# Reshaping a nanobody against an XRE family transcriptional regulator

The starting design is a 122-residue nanobody whose three CDR loops rest on a mostly helical surface of an XRE family transcriptional regulator. Every structure and binding outcome here is computed, not measured.

Target sequence: MKTAIDERILSLPRYLKKNGKIKRIQEFYDEVGISKQRFNKIKKQDISDINAHFTVEQIHKIGKAYDIDFNWIFGRADAEIKTKSKQ

Starting nanobody: QVQLQESGGGSVQAGGSLTLSCAASGYGYILVVMGWFRQAPGKENEGVAAIFTLIGKTTYADSVKGRFTISRDNAKDTVYLRMNSLKPEDTAIYYCASLSSDIETGMFSVYWGQGTQVTVSS

In silico complex, binder last:
């Protein structure tokens, strides 16, 4: 089952391309050590009843390769949750 | 399931120092990234610092660079936030957070501590 964390990481290649950090999505796959096929499996996992997630090594390669604000992965989702918990 | 317990908060005068600790406990997880967030009254939650547990890379908010240091005890599931040259605007509830991976499924989840108050008076 795909989580909010999976969705945020799945959106990362588009974000990096839009912000000029990569020119082609294949650069992300190569740098992180994930095939396009595996990436799409994670993206579409709800269809096949197969749990597919990024690995710990892949997360660390993202952190090593790209100078992104990992508060975006943590804080955006949790900030919204904390704000909405007032409701 | 991961539980996070912060400690080390308190009151200090501007220019002072504090060190926060966050101990993770539970079972069946790998800690992937640990970090500190803070929320002042009437403000949004903001990230302060994070560390990638296996490679040791750290990140900081611009507002705390050079003043705060995040570190991890390699032998323990504990991270520290050393806060130097504290300013009144650092006053907030500080929350520990963990991005953790389930050992059996590989599913990532974010866990939060209950928070510890830091008050900096002029």
């Amino acid at each position: 089952m795909k989580t909010a964390i999976d969705e945020r990481i799945l959106s990362l290649p588009r974000y990096l391309k839009k912000n000029g950090k990569i020119k082609r999505i294949q650069e992300f796959y190569d740098e992180v050590g994930i095939s396009k096929q595996r990436f799409n499996k994670i993206k579409k996992q709800d269809i096949s009843d197969i749990n597919a997630h990024f690995t710990v090594e892949q997360i660390h390669k993202i952190g090593k390769a790209y100078d992104i604000d990992f508060n975006w992965i943590f804080g955006r989702a949790d900030a919204e949750i904390k704000t909405k918990s007032k409701q | 399931q991961v539980q996070l317990q912060e400690s080390g908060g308190g009151s200090v005068q501007a220019g002072g120092s504090l060190t926060l600790s966050c101990a993770a406990s539970g079972y069946g997880y790998i800690l992937v990234v640990m970090g500190w967030f803070r929320q002042a009254p009437g403000k949004e939650n903001e990230g302060v610092a994070a560390i990638f547990t296996l490679i040791g890379k750290t990140t900081y908010a611009d507002s705390v660079k050079g003043r705060f240091t995040i570190s991890r005890d390699n032998a323990k599931d504990t991270v520290y936030l050393r806060m130097n040259s504290l300013k009144p605007e650092d006053t907030a509830i500080y929350y520990c957070a963990s991005l953790s991976s389930d050992i059996e499924t590989g599913m990532f989840s974010v866990y939060w501590g209950q928070g510890t108050q830091v008050t900096v008076s002029s």

Numbering is sequential along each chain, with no antibody scheme. The nanobody's V33, F37, A97 and V110 gather around target F74, while its F108 lies against target I5, F54, V56 and I59. CDR2 covers target H60 and G63. Each mutant is made from the incumbent, the best design so far, and every change is in the nanobody.

## 1. I55L, A97L, S101G

What do I55L, A97L and S101G do, where I55 contacts target H60, A97 meets target F74 and S101 grazes target V56?

Result: They are predicted to diminish binding greatly, and the starting design stays. No reliable pose emerges, so the cause is unclear.

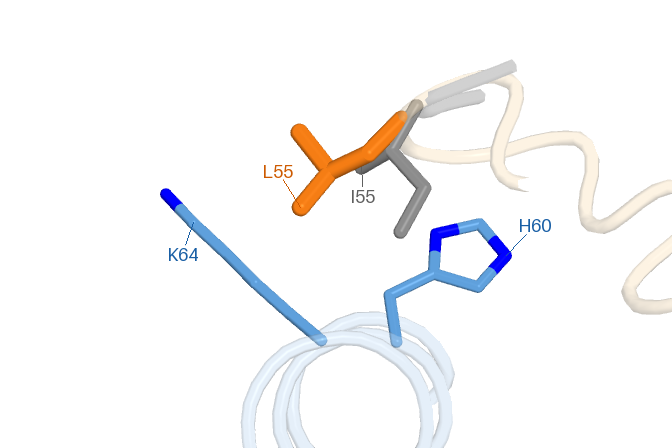
I55L overlaid on the earlier pose, with the old side chain gray, the new one orange, and target H60 and K64 blue. Throughout, dashed lines are the polar contacts of just the one model drawn; only those that persist from model to model count as bonds in the text.

## 2. F52W, M107P

F52 rests on target H60 and G63, and M107 on target T3 and H53. What follows from F52W with M107P?

Result: The pair is predicted to boost binding and is carried forward. W52 contacts target I59 and G63, and P107 keeps target H53. Nanobody K57 and E104 gain hydrogen bonds to the backbones of target Y66 and V56, respectively. The larger ring may fit better and proline may steady CDR3, but their effects cannot be separated.

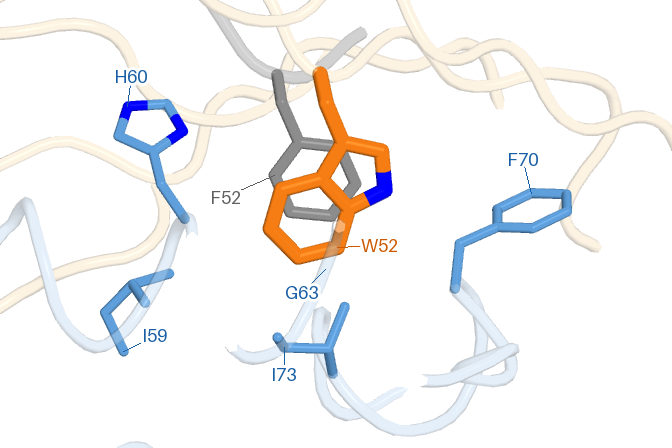
F52W among target I59, H60, G63, F70 and I73.

## 3. V33L

V33 in CDR1 touches target F74. How does the longer side chain of V33L fare?

Result: A predicted boost in binding makes this the incumbent. L33 still contacts F74, while nanobody F37 loses target R76. Leucine probably covers the aromatic ring more fully.

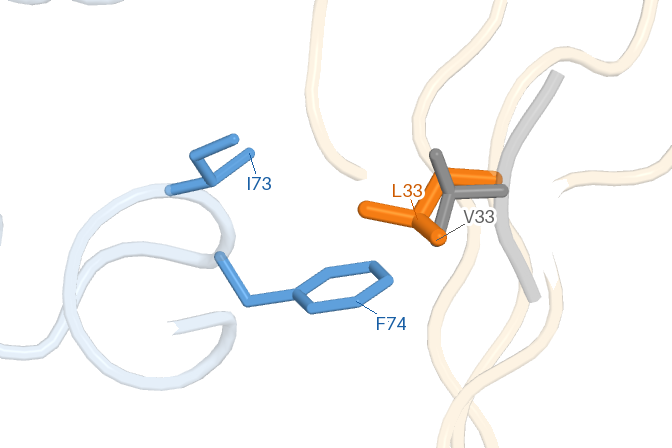
V33L beside target I73 and F74.

## 4. L99Q

What happens when L99Q replaces the CDR3 leucine lying against target I5?

Result: Predicted binding diminishes sharply, and L99 stays. The mutant cannot be placed confidently; a polar amide may be unwelcome among hydrophobic neighbours.

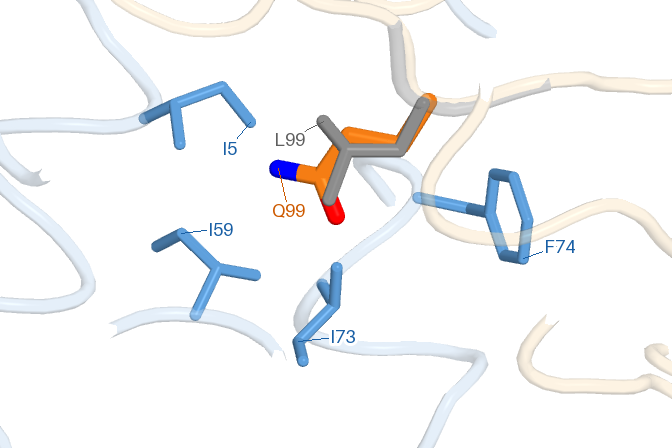
L99Q overlaid on the earlier pose, near target I5, I59, I73 and F74.

## 5. S109G

S109 in CDR3 only brushes target I5. Does S109G matter?

Result: Predicted binding is essentially unchanged, and the incumbent stays. Glycine makes no consistent target contact, suggesting that the serine side chain contributes little.

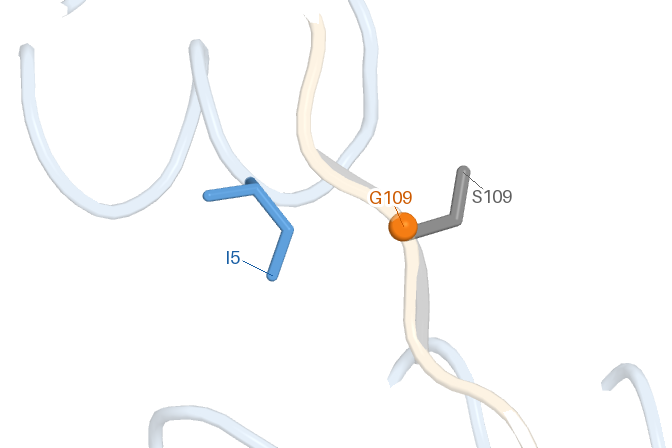
S109G near target I5.

## 6. T105L

What does T105L do to a CDR3 position that skims target H53, F54 and T55?

Result: It leaves predicted binding about level and is not kept. Nanobody E104 gains packing against target V56, but leucine remains as peripheral as threonine, probably burying little surface.

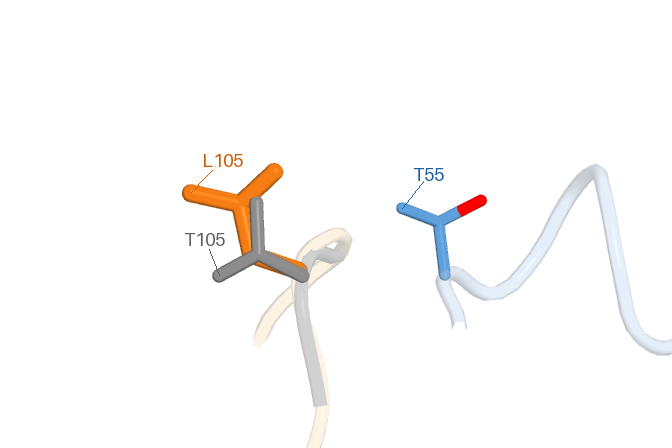
T105L near target T55.

## 7. L33F, G35E, P107L

L33 contacts target F74, G35 grazes it, and P107 meets target T3 and H53. How do L33F, G35E and P107L perform together?

Result: The set is predicted to diminish binding severely and is dropped. No dependable pose appears. Extra bulk or charge near F74 could be responsible, though no change is isolated.

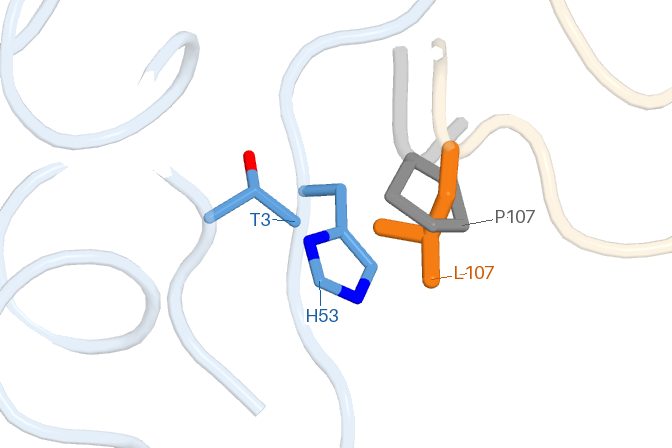
P107L overlaid on the earlier pose, beside target T3 and H53.

## 8. T59K

T59 in CDR2 leans on target F70. What does the positive charge of T59K do?

Result: Predicted binding holds roughly steady, so T59 remains. K59 keeps the F70 contact and forms a salt bridge with target D67, but nanobody K57 loses its own bridge to D67. The exchange may cancel out.

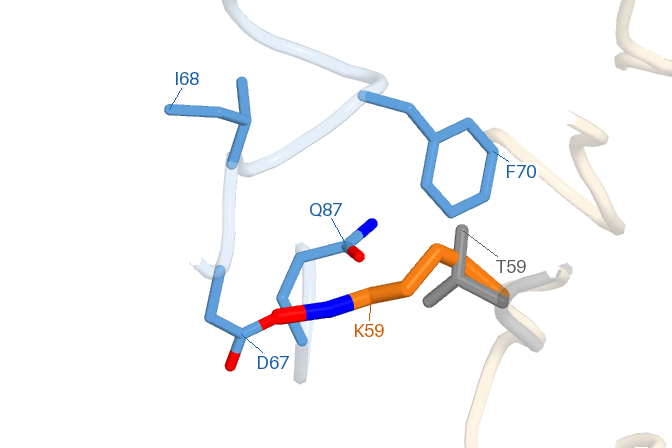
T59K with target D67, I68 and F70.

## 9. I30R, F108G, S109G

I30 touches target V56, F108 spans target I5, T55, V56 and I59, and S109 brushes I5. What comes of I30R, F108G and S109G?

Result: Binding is predicted to diminish greatly, and the incumbent stands. R30 still meets V56, but G108 trades the ring's packing for a backbone hydrogen bond to target T3, and nanobody E104 loses its bond to V56. Since S109G alone is neutral, the missing ring is a plausible cause, though I30R may contribute.

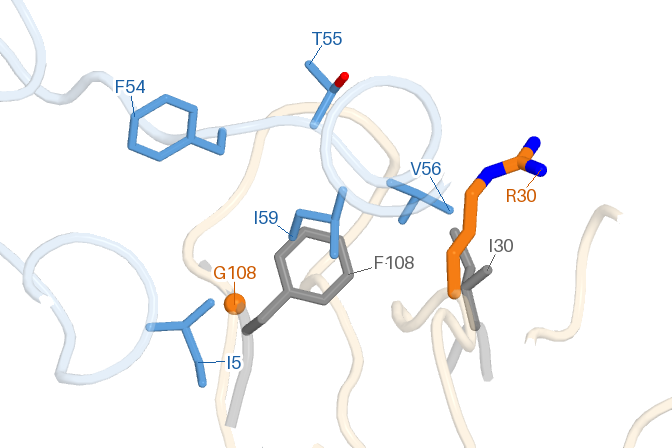
F108G and I30R with target I5, F54, T55, V56 and I59.

## 10. L33K, I55L, T59V

L33, I55 and T59 contact target F74, K64 and F70, respectively. What about L33K, I55L and T59V?

Result: This mutant is discarded, its predicted binding much diminished. With no trustworthy pose, the cost of burying lysine against F74 is only one possible explanation.

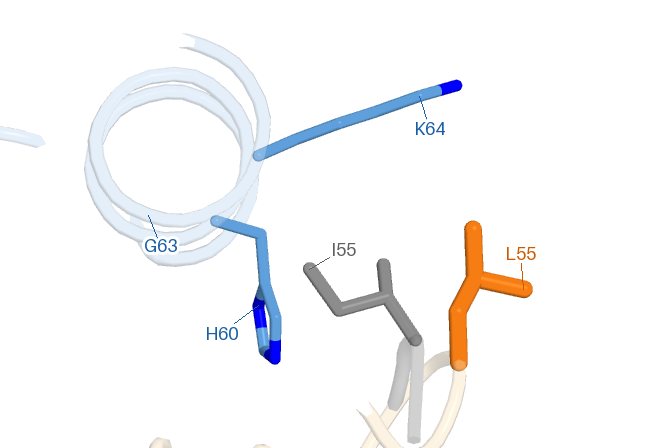
I55L overlaid on the earlier pose, near target H60, G63 and K64.

## 11. A97I

A97, at the base of CDR3, sets its methyl group against target F74. What does A97I do?

Result: It is predicted to diminish binding steeply, so alanine stays. I97 still touches F74, but the pose shifts and nanobody F108 loses target I5. The branched side chain appears too large for this space.

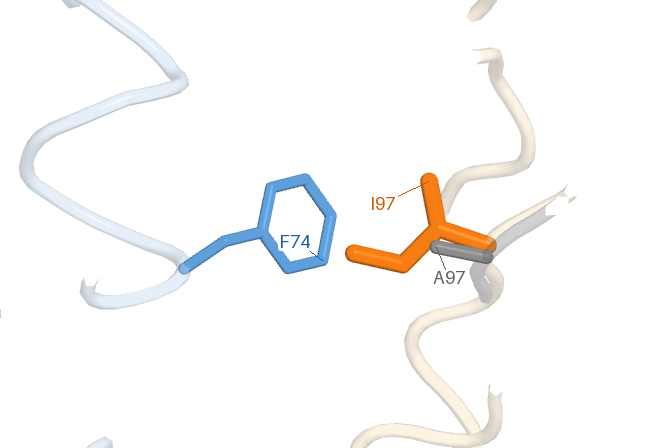
A97I beside target F74.

## 12. A97F

What if A97F gives that same contact with target F74 an aromatic ring?

Result: Predicted binding again diminishes greatly, and the change is rejected. No confident placement is found. As with isoleucine, crowding seems likely.

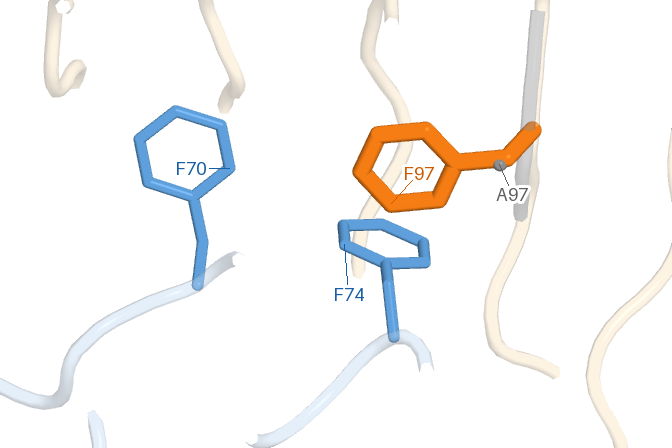
A97F overlaid on the earlier pose, with target F70 and F74.

## 13. L54K, T59K, I103T

L54 meets target H60 through packing and a backbone hydrogen bond, T59 touches target F70, and I103 grazes target V56. How do L54K, T59K and I103T fare?

Result: Together they are predicted to boost binding, and all three enter the incumbent. K54 and K59 form salt bridges with target E57 and D67 while retaining the H60 and F70 packing. T103 stays marginal, and nanobody K57 again loses D67. Because T59K alone is neutral, the E57 bridge is a plausible source of the gain, but L54K is never tested alone.

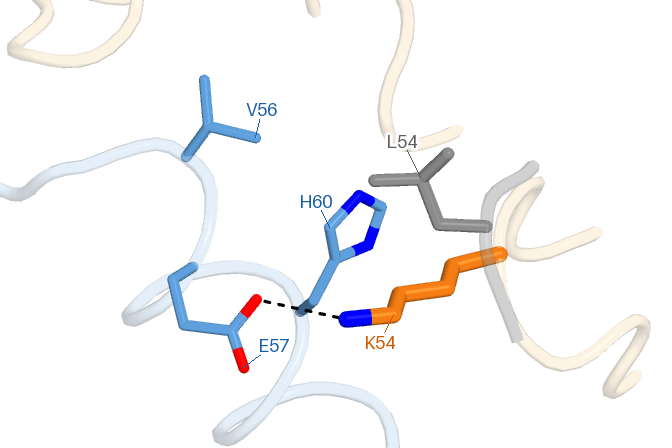
L54K with target V56, E57 and H60.

## 14. K59P, A97S, G106N

K59 engages target D67 and F70, A97 meets target F74, and G106 skims target H53 and F54. What follows from K59P, A97S and G106N?

Result: They diminish predicted binding and are not kept. P59 retains F70 without the salt bridge, S97 still touches F74, and N106 remains peripheral. The lost charge or a hydroxyl beside F74 could each be costly.

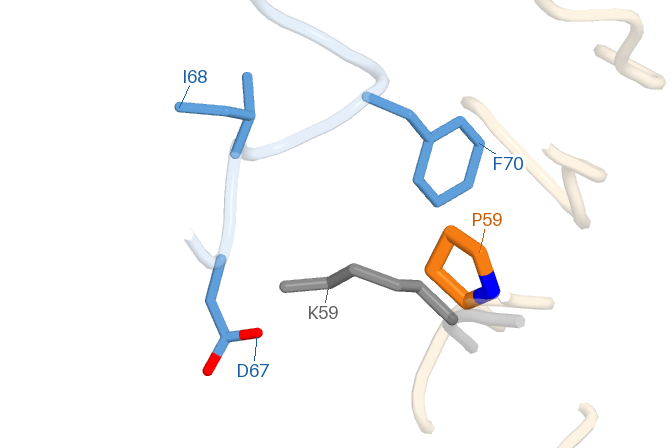
K59P with target D67, I68 and F70.

## 15. P107L, V110Y

In CDR3, P107 contacts target T3 and H53, and V110 contacts target F74. What is the effect of P107L with V110Y?

Result: Binding is predicted to diminish, leaving the incumbent in place. Y110 reaches target I5, I73 and F74 and hydrogen-bonds to the I73 backbone. However, L107 loses T3, and nanobody E104 loses its backbone bond to target V56. Disturbing the loop may outweigh the added contacts.

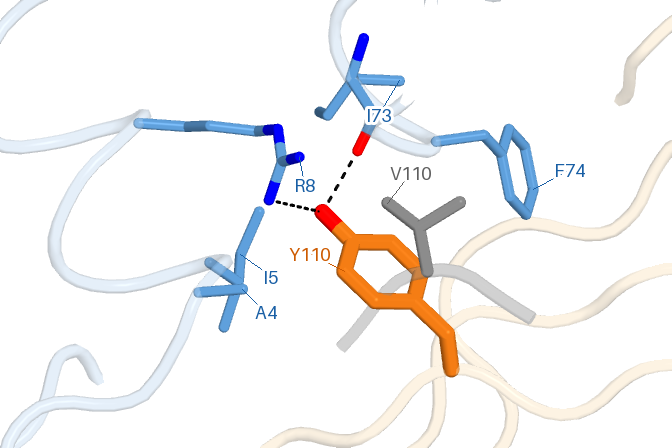
V110Y among target A4, I5, R8, I73 and F74.

## 16. L33G, T53D, P107L

L33 lies on target F74, T53 brushes target H60, and P107 meets target T3 and H53. What do L33G, T53D and P107L bring?

Result: Predicted binding is heavily diminished, and none is retained. The pose is uncertain; glycine may leave a gap beside F74, but the other changes could also matter.

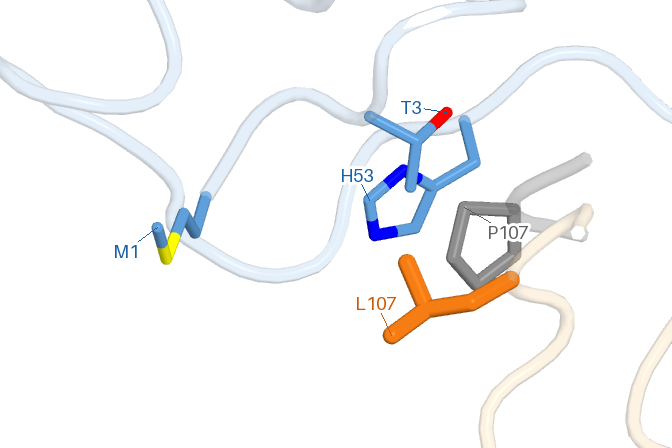
P107L near target M1, T3 and H53.

## 17. L33V, M34E

L33 packs against target F74, which M34 scarcely reaches. How does CDR1 respond to L33V and M34E?

Result: The pair is predicted to diminish binding and is set aside. V33 still touches F74, and E34 hardly does. This fits leucine's earlier advantage over valine, although glutamate may add its own cost.

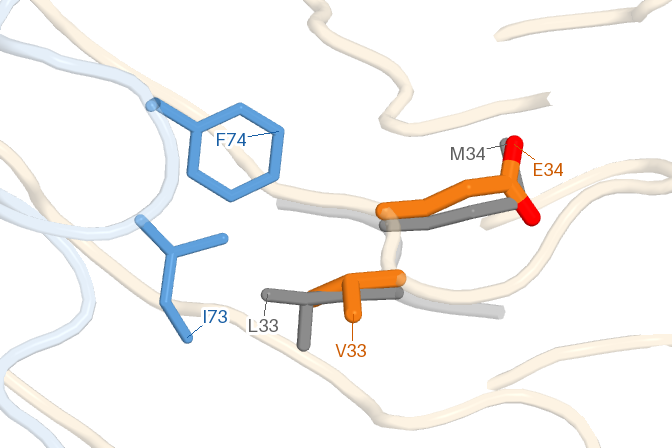
L33V and M34E near target I73 and F74.

## 18. L33P

What if L33P puts proline at this contact with target F74?

Result: Leucine stays, as proline is predicted to diminish binding drastically. P33 keeps the contact, but nanobody K54 loses its bridge to target E57 and W52 loses target I68. Proline may distort the backbone and unsettle neighbouring CDR2.

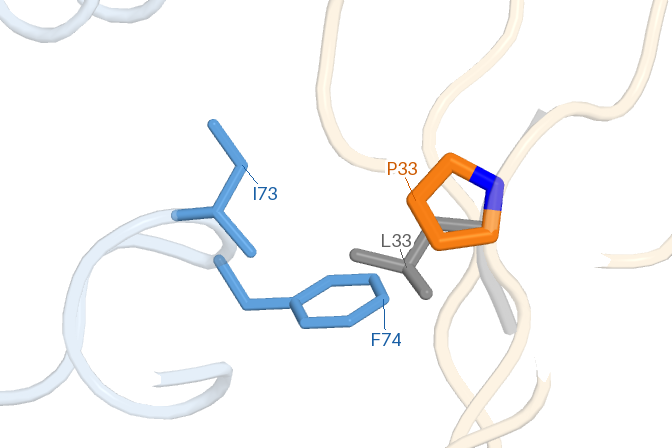
L33P beside target I73 and F74.

## 19. V32L

V32 in CDR1 sits against target I59 and H60. What does lengthening it through V32L do?

Result: The change diminishes predicted binding, so valine remains. L32 contacts target V56 and I59, leaving H60, and nanobody K54 loses its bridge to target E57. The extra bulk may nudge the loops out of position.

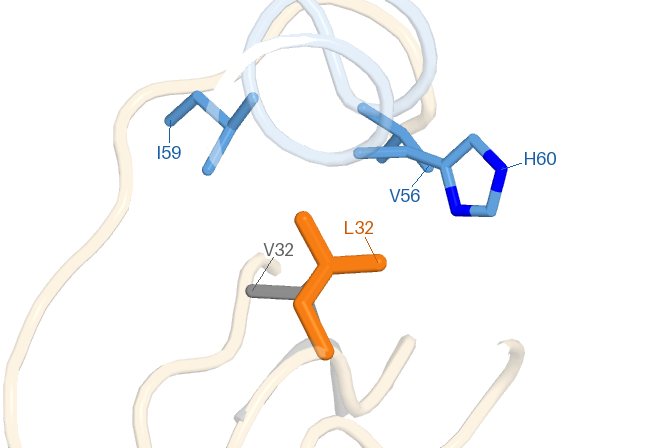
V32L with target V56, I59 and H60.

## The final design

The best design is mutant 13, carrying V33L, F52W, L54K, T59K, I103T and M107P. Together these are predicted to boost binding greatly over the start, with a confidently modelled interface.

Final nanobody: QVQLQESGGGSVQAGGSLTLSCAASGYGYILVLMGWFRQAPGKENEGVAAIWTKIGKTKYADSVKGRFTISRDNAKDTVYLRMNSLKPEDTAIYYCASLSSDTETGPFSVYWGQGTQVTVSS

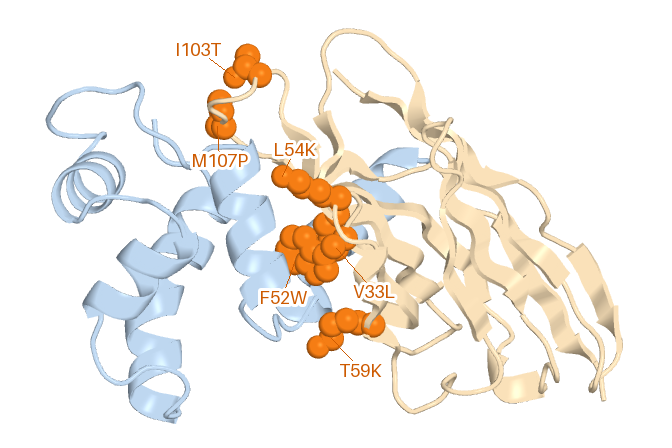
The final complex, with the target pale blue, the nanobody pale orange and side chains that differ from the start as orange spheres.

## What does this target want from a binder?

The predictions favor a closely fitted hydrophobic core. Target F74 is surrounded by nanobody L33, F37, A97 and V110, with leucine preferred at 33 and little alanine at 97. Nanobody L99 and F108 supply aliphatic and aromatic packing around target I5, while compact V32 and aromatic W52 meet target I59.

Around that core, the favored design pairs lysines at 54 and 59 with target E57 and D67, hydrogen-bonds K57 and E104 to the target backbone, and lays P107 against target T3 and H53. The gains involving W52, P107 and the two new lysines come only from combined changes.

The predictions argue against bulk at nanobody 97 or 32, a polar amide at 99, proline at 33 and, less certainly, removing the ring at 108. The single changes at peripheral positions 105 and 109 make little difference, and new contacts need not help when they displace existing ones.